Designing a nanobody against a bacterial carboxypeptidase regulatory-like domain-containing protein

Target sequence: MVFCSAAMAHKVNLFAYAEGGKIFTESYFPDGRPVEGGKVLVFDGHNTKLLEGKTDDKGLFSFSIPKVDDLNIVIEASMGHKNNYKLKKAEVEAGK

Starting nanobody, numbered sequentially along the chain: EVQLVESGGGLVQAGGSLRLSCVASGIISSFNPMAWYRQPPGNERDWVATIGFRATVYADSVKGRFTVSRDNAKNTLYLQMNSLEPEDTATYYCWDVDRKIWGQGTLVTVSS

Here is the predicted structure of the unmutated complex.
Amino acid sequence: MVFCSAAMAHKVNLFAYAEGGKIFTESYFPDGRPVEGGKVLVFDGHNTKLLEGKTDDKGLFSFSIPKVDDLNIVIEASMGHKNNYKLKKAEVEAGK
Amino acid sequence: EVQLVESGGGLVQAGGSLRLSCVASGIISSFNPMAWYRQPPGNERDWVATIGFRATVYADSVKGRFTVSRDNAKNTLYLQMNSLEPEDTATYYCWDVDRKIWGQGTLVTVSS
Repeated sequence: MVFCSAAMAHKVNLFAYAEGGKIFTESYFPDGRPVEGGKVLVFDGHNTKLLEGKTDDKGLFSFSIPKVDDLNIVIEASMGHKNNYKLKKAEVEAGK
Repeated sequence: EVQLVESGGGLVQAGGSLRLSCVASGIISSFNPMAWYRQPPGNERDWVATIGFRATVYADSVKGRFTVSRDNAKNTLYLQMNSLEPEDTATYYCWDVDRKIWGQGTLVTVSS
């Protein structure tokens, strides 16, 4: 179901964190439901695309740390909903 | 079979606080998102908050007043509700996102 109003300016919620040699992402629509099948794109500190994938039925997508650098993680969900999360190099290094 | 049991509801004056608990009868994975919903009298169930592996998200109407947390060792989800308003009056439900199961609900009544 789609609610077409000015309130649709609320962004998809995206979170990312590094732990145990992996980066975990969580994505939720503005009403708190998981973003199923959302496209996740990962870029390094020079905006080079490192990888992409899709969230599962819990809104999760995880991957091995591809590079110790600032990472920009982008979620693209249905209806043009998107957002990004910037994970600092120090955070990535600490999660190894 | 996992079951969810909410508790901690009751009658409270506006401006007051309550802490709700949701105890699961089985192990809840830290990767399994859990949520709080509420159903005001005569209305549909509204989303309140979701807690994932580490992330929390809140409905705008409760942001800054409510805090969701969980204790995985106790298979328990919490909702700390502060600065309660009469509009917060509802039956509060916990929801296991992965298993798609609801608890039985706990009634919160906020009097003016």

Nothing here was measured in a laboratory: all structures and binding effects are computational predictions.

1. What does R54Y/D98Q do to the binder? In CDR2, Arg54 lies against the target's Tyr17, forms a salt bridge with Glu19 and hydrogen-bonds through its backbone to Glu26. In CDR3, Asp98 pairs with target Lys58 but sits near the like-charged Asp57. The result is a large predicted loss, with no reliable binding pose. Both substitutions remove a salt bridge, and this step cannot divide the blame.

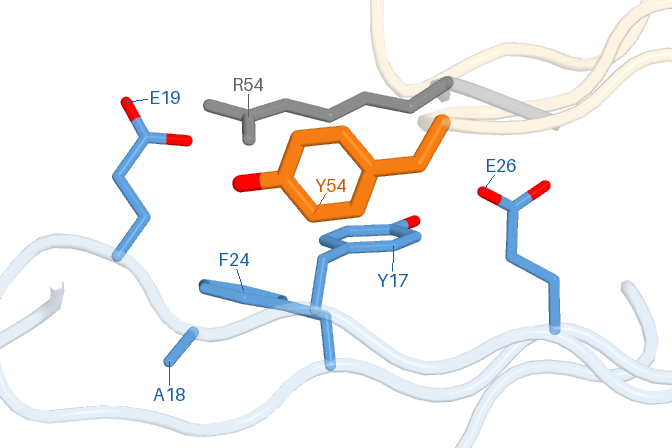
R54Y laid onto the earlier design's pose, with the old side chain gray, the new one orange and target residues, including Tyr17, Glu19 and Glu26, blue. Throughout, dashed lines are the polar contacts of just the one model drawn; a bond that most other predictions lack is treated as absent in the text.

2. What about R54Y alone, which replaces the partner of target Glu19 but keeps binder Asp98? Predicted binding is again greatly reduced, and no pose can be trusted. Tyrosine can pack against a ring but cannot supply a positive charge, so the salt bridge probably matters. The starting design remains the parent sequence.

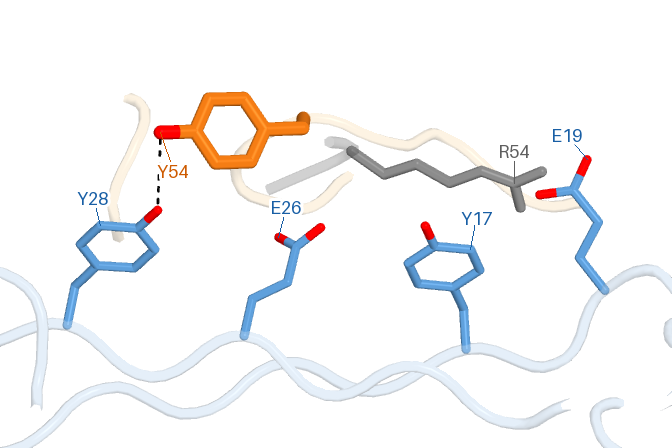
R54Y near target Tyr17, Glu19, Glu26 and Tyr28.

3. How does F53V/D98R fare? Binder Phe53 rests on target Tyr17 and makes a backbone hydrogen bond to Glu26, while Asp98 pairs with target Lys58. The variant is expected to be a much weaker binder and has no convincing pose. Valine may be too short to reach Tyr17, and arginine may repel Lys58, but neither is tested alone.

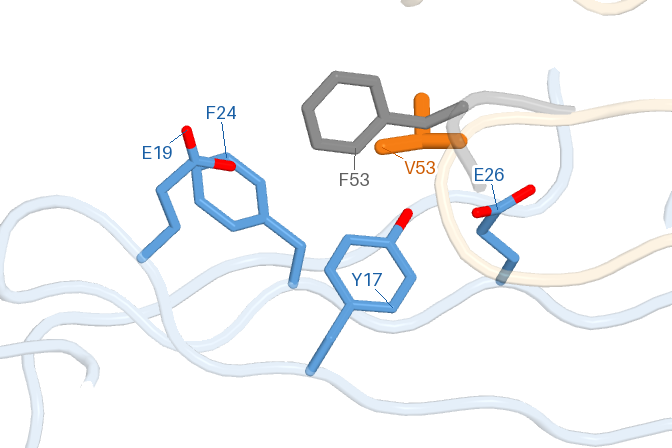
F53V laid onto the earlier design's pose, beside target Tyr17, Glu19, Phe24 and Glu26.

4. What happens with N32D/D98T? Binder Asn32, in CDR1, has no lasting contact with the target, and Asp98 lies near both target Lys58 and Asp57. Predicted binding is improved, and this becomes the parent sequence. Asp32 now makes the salt bridge to Lys58, which Thr98 only grazes. Together, the substitutions seem to keep a partner for the lysine while moving negative charge away from Asp57.

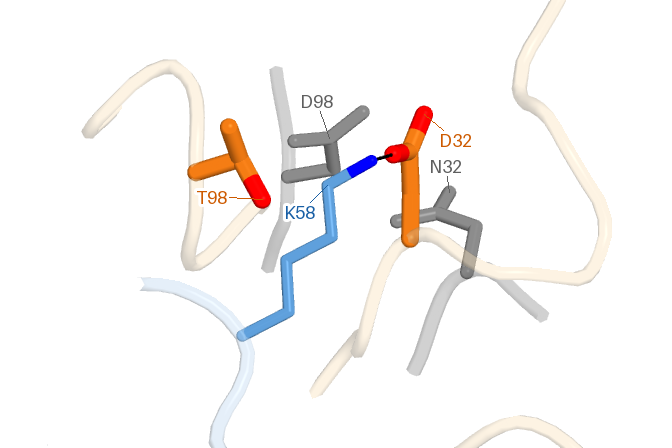
N32D and D98T around target Lys58.

5. What comes of S30E/F53Y? Binder Ser30 makes no steady contact, while Phe53 sits against target Tyr17. This is a predicted gain, and both substitutions are carried forward. Tyr53 keeps the packing and the backbone bond to target Glu26, and its hydroxyl adds a hydrogen bond to Glu19. That bond is a plausible cause, although Glu30, which also finds no steady partner, could contribute indirectly.

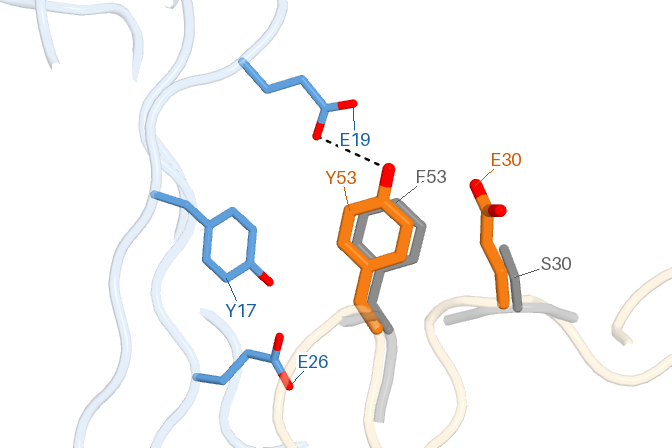
S30E and F53Y, with target Tyr17, Glu19 and Glu26.

6. How does the interface respond to A55V/T56Y? Binder Ala55 packs against target Phe15 and Glu26, with a backbone bond to the latter, and Thr56 just brushes Phe15. Predicted binding is reduced. Val55 additionally reaches target Tyr28, and Tyr56 finds no lasting contact. Despite some new packing elsewhere, binder Tyr53 loses its bond to Glu19 and Val57 leaves target Asn13, suggesting that the added bulk shifts CDR2.

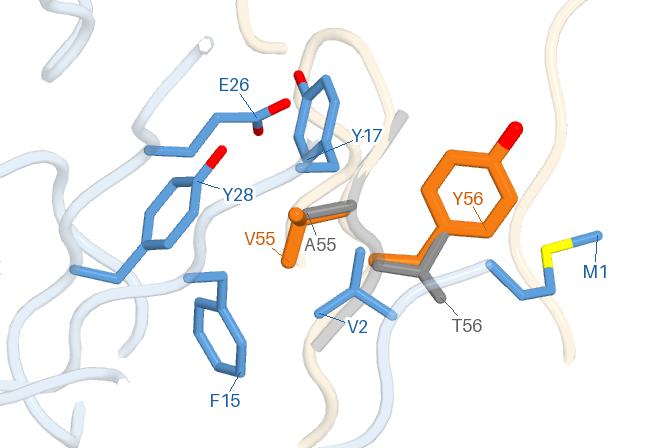
A55V and T56Y, with target residues including Phe15, Tyr17, Glu26 and Tyr28.

7. What follows from P33G/Y53R? Binder Pro33, in CDR1, leans on target Lys58, and Tyr53 touches Tyr17, Glu19 and Glu26. A large predicted loss follows, with no dependable pose. Glycine removes proline's packing surface and may loosen the loop, but the arginine could also be responsible.

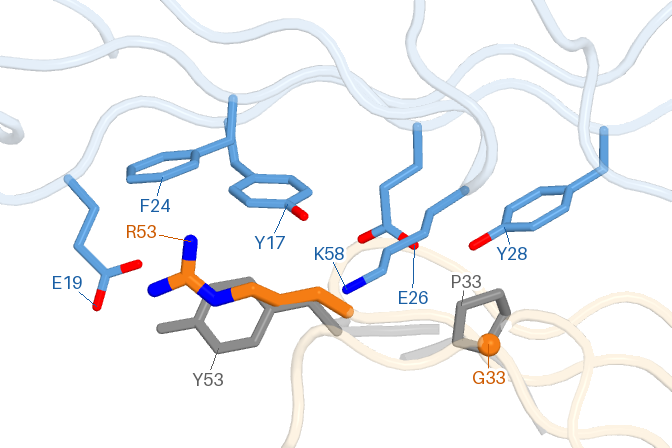
P33G and Y53R laid onto the earlier design's pose, with target residues including Tyr17, Glu19 and Lys58.

8. What does A55W do, where the binder's alanine meets target Phe15 and Glu26? It is expected to make a far weaker binder, and the model settles on no credible pose. Tryptophan is probably hard to accommodate where the binder's backbone comes close enough to bond with a target strand.

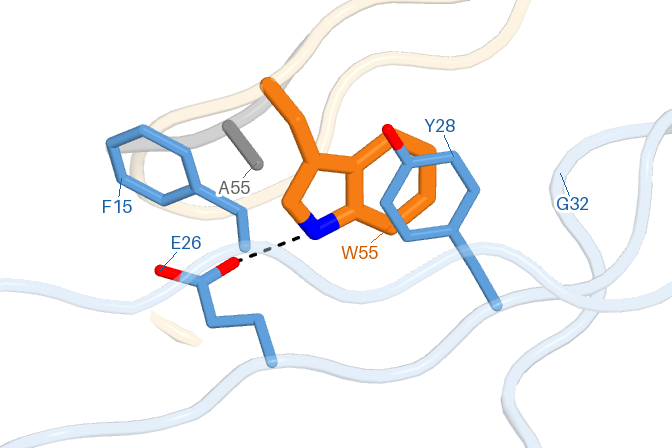
A55W among target Phe15, Glu26, Tyr28 and Gly32.

9. What is the effect of V97N, at a CDR3 valine that lies against target Pro34? Predicted binding is improved, giving a new parent sequence. Asn97 still packs on Pro34, and binder Pro33 now does too. A polar side chain may suit this loop region, but no new hydrogen bond appears, and the contacts explain little of the gain.

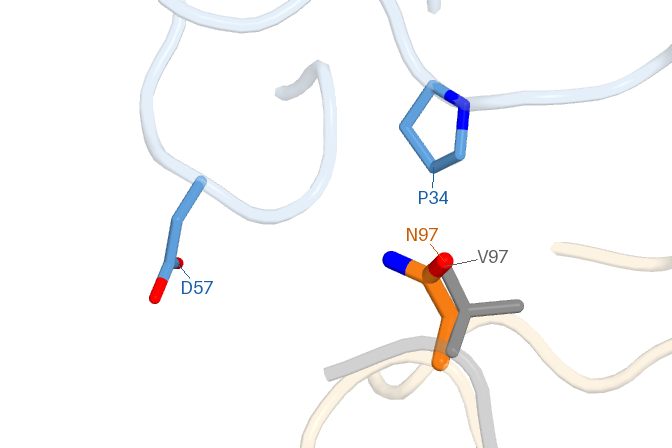
V97N beside target Pro34 and Asp57.

10. Where does P33V/R54G lead? Binder Pro33 contacts target Pro34 and Lys58, while Arg54 engages Tyr17, Glu19 and Glu26. The variant is expected to be a weaker binder. It adopts a different pose, with Val33 against target Phe15 and Tyr85, and Gly54 keeping only the backbone bond to Glu26. Losing the arginine's salt bridge fits step 2, though the proline substitution may share the blame.

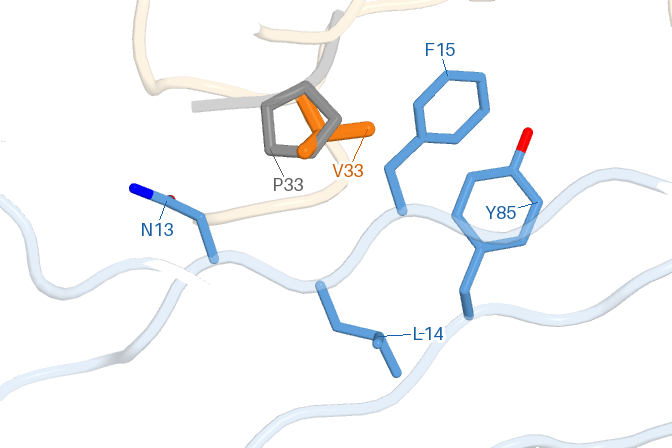
P33V, with the old binder laid onto the new pose, near target Asn13, Leu14, Phe15 and Tyr85.

11. How does G52N play out, at a CDR2 glycine that only skims target Glu26 and Tyr28? Predicted binding is greatly reduced. The binder takes up another pose, with Asn52 against target Phe15. Glycine probably leaves room, or permits a backbone shape, that the original fit needs, so few contacts need not mean that a position is free to change.

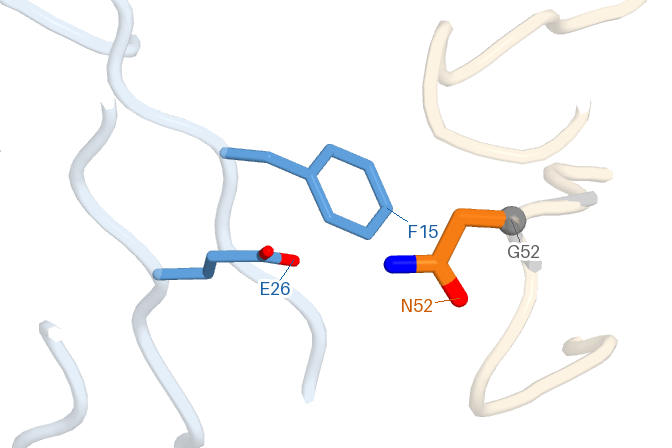
G52N, with the old binder laid onto the new pose, near target Phe15 and Glu26.

12. What if D32N/N97V restores two starting residues? Binder Asp32 pairs with target Lys58, and Asn97 touches target Pro34. The outcome is a predicted loss. Neutral Asn32 hardly contacts Lys58, and although Val97 stays on Pro34, binder Pro33 slips off it. The missing salt bridge probably hurts, but undoing step 9 could itself account for a loss.

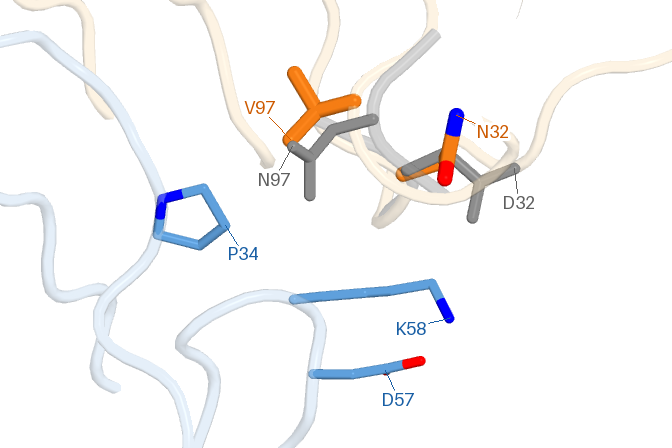
D32N and N97V, with target Pro34, Asp57 and Lys58.

13. What does V57L/T98W bring? Binder Val57, in CDR2, packs against target Asn13, Phe15 and Tyr28, and Thr98 now rests on target Lys58. It brings a large predicted loss. Both new residues keep those partners, but CDR1 suffers: Asp32 and Pro33 lose Lys58, and Phe31 loses target Leu60. Tryptophan may crowd CDR1 away from the lysine, although leucine's part is not isolated.

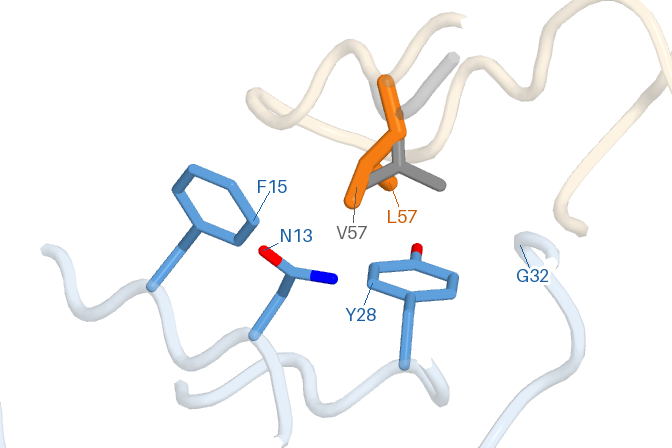
V57L among target Asn13, Phe15, Tyr28 and Gly32.

14. What happens when P33L replaces the binder proline that touches target Pro34 and Lys58? Predicted binding is reduced. Leu33 packs on target Tyr28 and Pro34, but the Asp32 salt bridge to Lys58 disappears, as do the contacts of binder Phe31 with Leu60 and Thr50 with the packing surface of Gly32. The compact, rigid proline probably holds CDR1 in a shape that positions its neighbors.

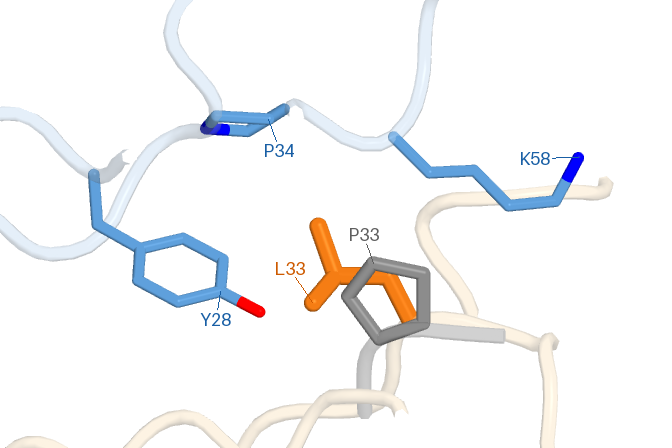
P33L beside target Tyr28, Pro34 and Lys58.

15. How does Y53K/T98S compare? Binder Tyr53 hydrogen-bonds to target Glu19 and, through its backbone, to Glu26, while Thr98 packs on Lys58. Predicted binding is essentially unchanged, so the parent sequence stays. Lys53 lies along target Tyr17, forms a salt bridge with Glu19 and keeps the backbone bond, whereas Ser98 scarcely reaches Lys58. Lysine seems a workable partner for Glu19, though the two substitutions could offset each other.

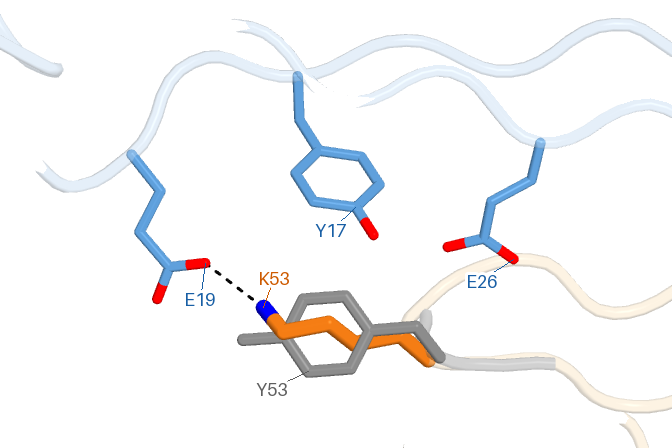
Y53K beside target Tyr17, Glu19 and Glu26.

16. What results from A55V/N97V? Binder Ala55 touches target Phe15 and Glu26 and now has backbone bonds to both Tyr17 and Glu26, while Asn97 lies on target Pro34. This is expected to be a weaker binder. Val97 keeps Pro34, and Val55 gains Tyr28 but loses the bond to Tyr17. As in step 6, binder Tyr53 releases Glu19 and Val57 releases Asn13. The repetition suggests that Val55 displaces CDR2, though reversing step 9 probably costs something too.

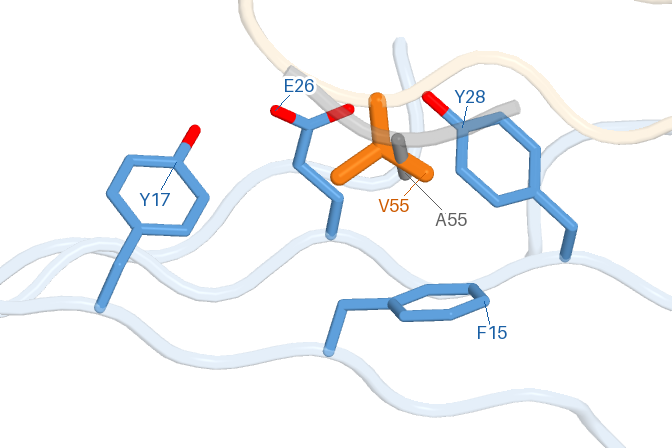
A55V among target Phe15, Tyr17, Glu26 and Tyr28.

17. What about A55W/V57I? Binder Ala55 sits against target Phe15 and Glu26, with backbone bonds to Tyr17 and Glu26, and Val57 contacts Asn13, Phe15 and Tyr28. Predicted binding is reduced. Trp55 keeps the packing but loses both backbone bonds, Ile57 trades target Asn13 for Gly32, and binder Tyr53 loses its bond to Glu19. Bulk at position 55 again appears to push the loop away, although why the loss is milder than in step 8 is unclear.

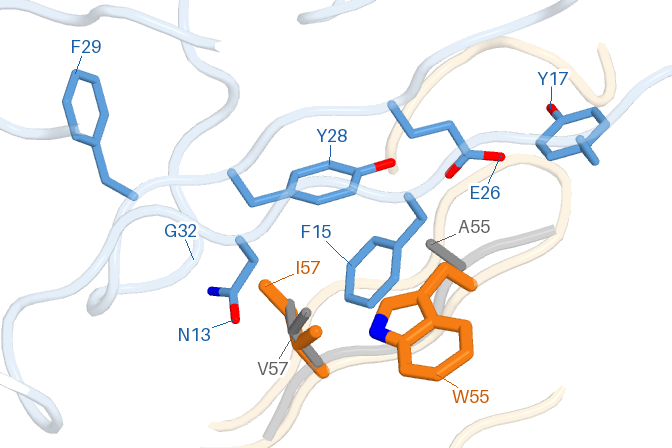
A55W and V57I, with target residues including Asn13, Phe15, Tyr17, Glu26 and Tyr28.

18. What does D32H/P33Y do? Binder Asp32 forms the salt bridge with target Lys58, and Pro33 packs against Lys58 and Pro34. The result is a large predicted loss, without a trustworthy pose. Removing the negative charge and replacing proline with a large ring could each disrupt CDR1, and their effects cannot be separated here.

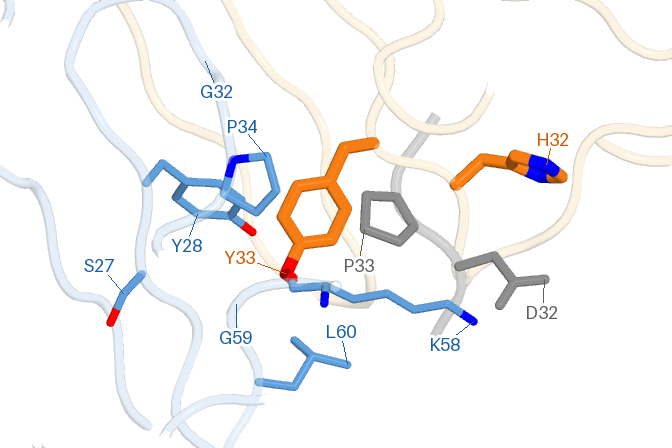
D32H and P33Y, with target residues including Tyr28, Pro34, Lys58 and Leu60.

The best design overall comes from step 9 and carries S30E/N32D/F53Y/V97N/D98T. It has a confidently modelled interface and is expected to be a much stronger binder than the start.

Final sequence: EVQLVESGGGLVQAGGSLRLSCVASGIISEFDPMAWYRQPPGNERDWVATIGYRATVYADSVKGRFTVSRDNAKNTLYLQMNSLEPEDTATYYCWDNTRKIWGQGTLVTVSS

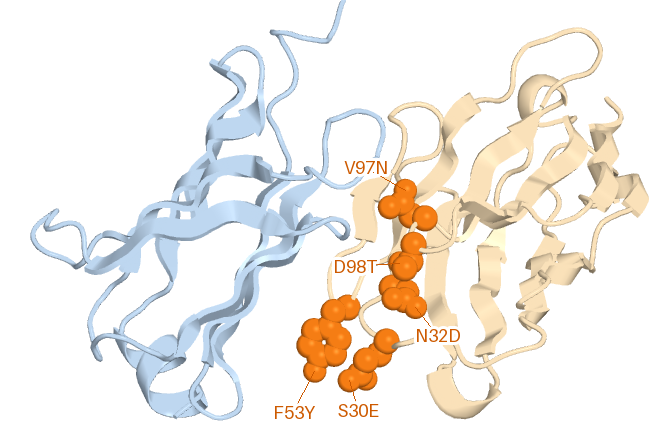
The whole final complex, with the target pale blue, the binder pale orange and the side chains that differ from the start as orange spheres.

Along the target's strands, the predictions favor a closely fitting CDR2 whose backbone bonds to Tyr17 and Glu26. Binder position 54 favors arginine, which packs on Tyr17 and pairs with Glu19, and position 53 favors another partner for Glu19, such as tyrosine or perhaps lysine. Gly52 and Ala55 are best left small, with Val57 covering target Asn13, Phe15 and Tyr28.

At the target's loops, the predictions favor binder Asp32 opposite Lys58, Pro33 beside it, Asn97 on Pro34, and a small, neutral residue such as threonine at position 98. Further modelled support comes from binder Phe31 on target Leu60, Trp47 on Asp31 and Gly32, Thr50 on Tyr28 and Gly32, Asp60 bonding to His10, and Lys100 pairing with Glu36, although none of these binder residues is varied. The changes to avoid, by these predictions, are removing Arg54, replacing Pro33, enlarging positions 52 or 55, and probably leaving target Lys58 without an acidic partner or crowding it from position 98.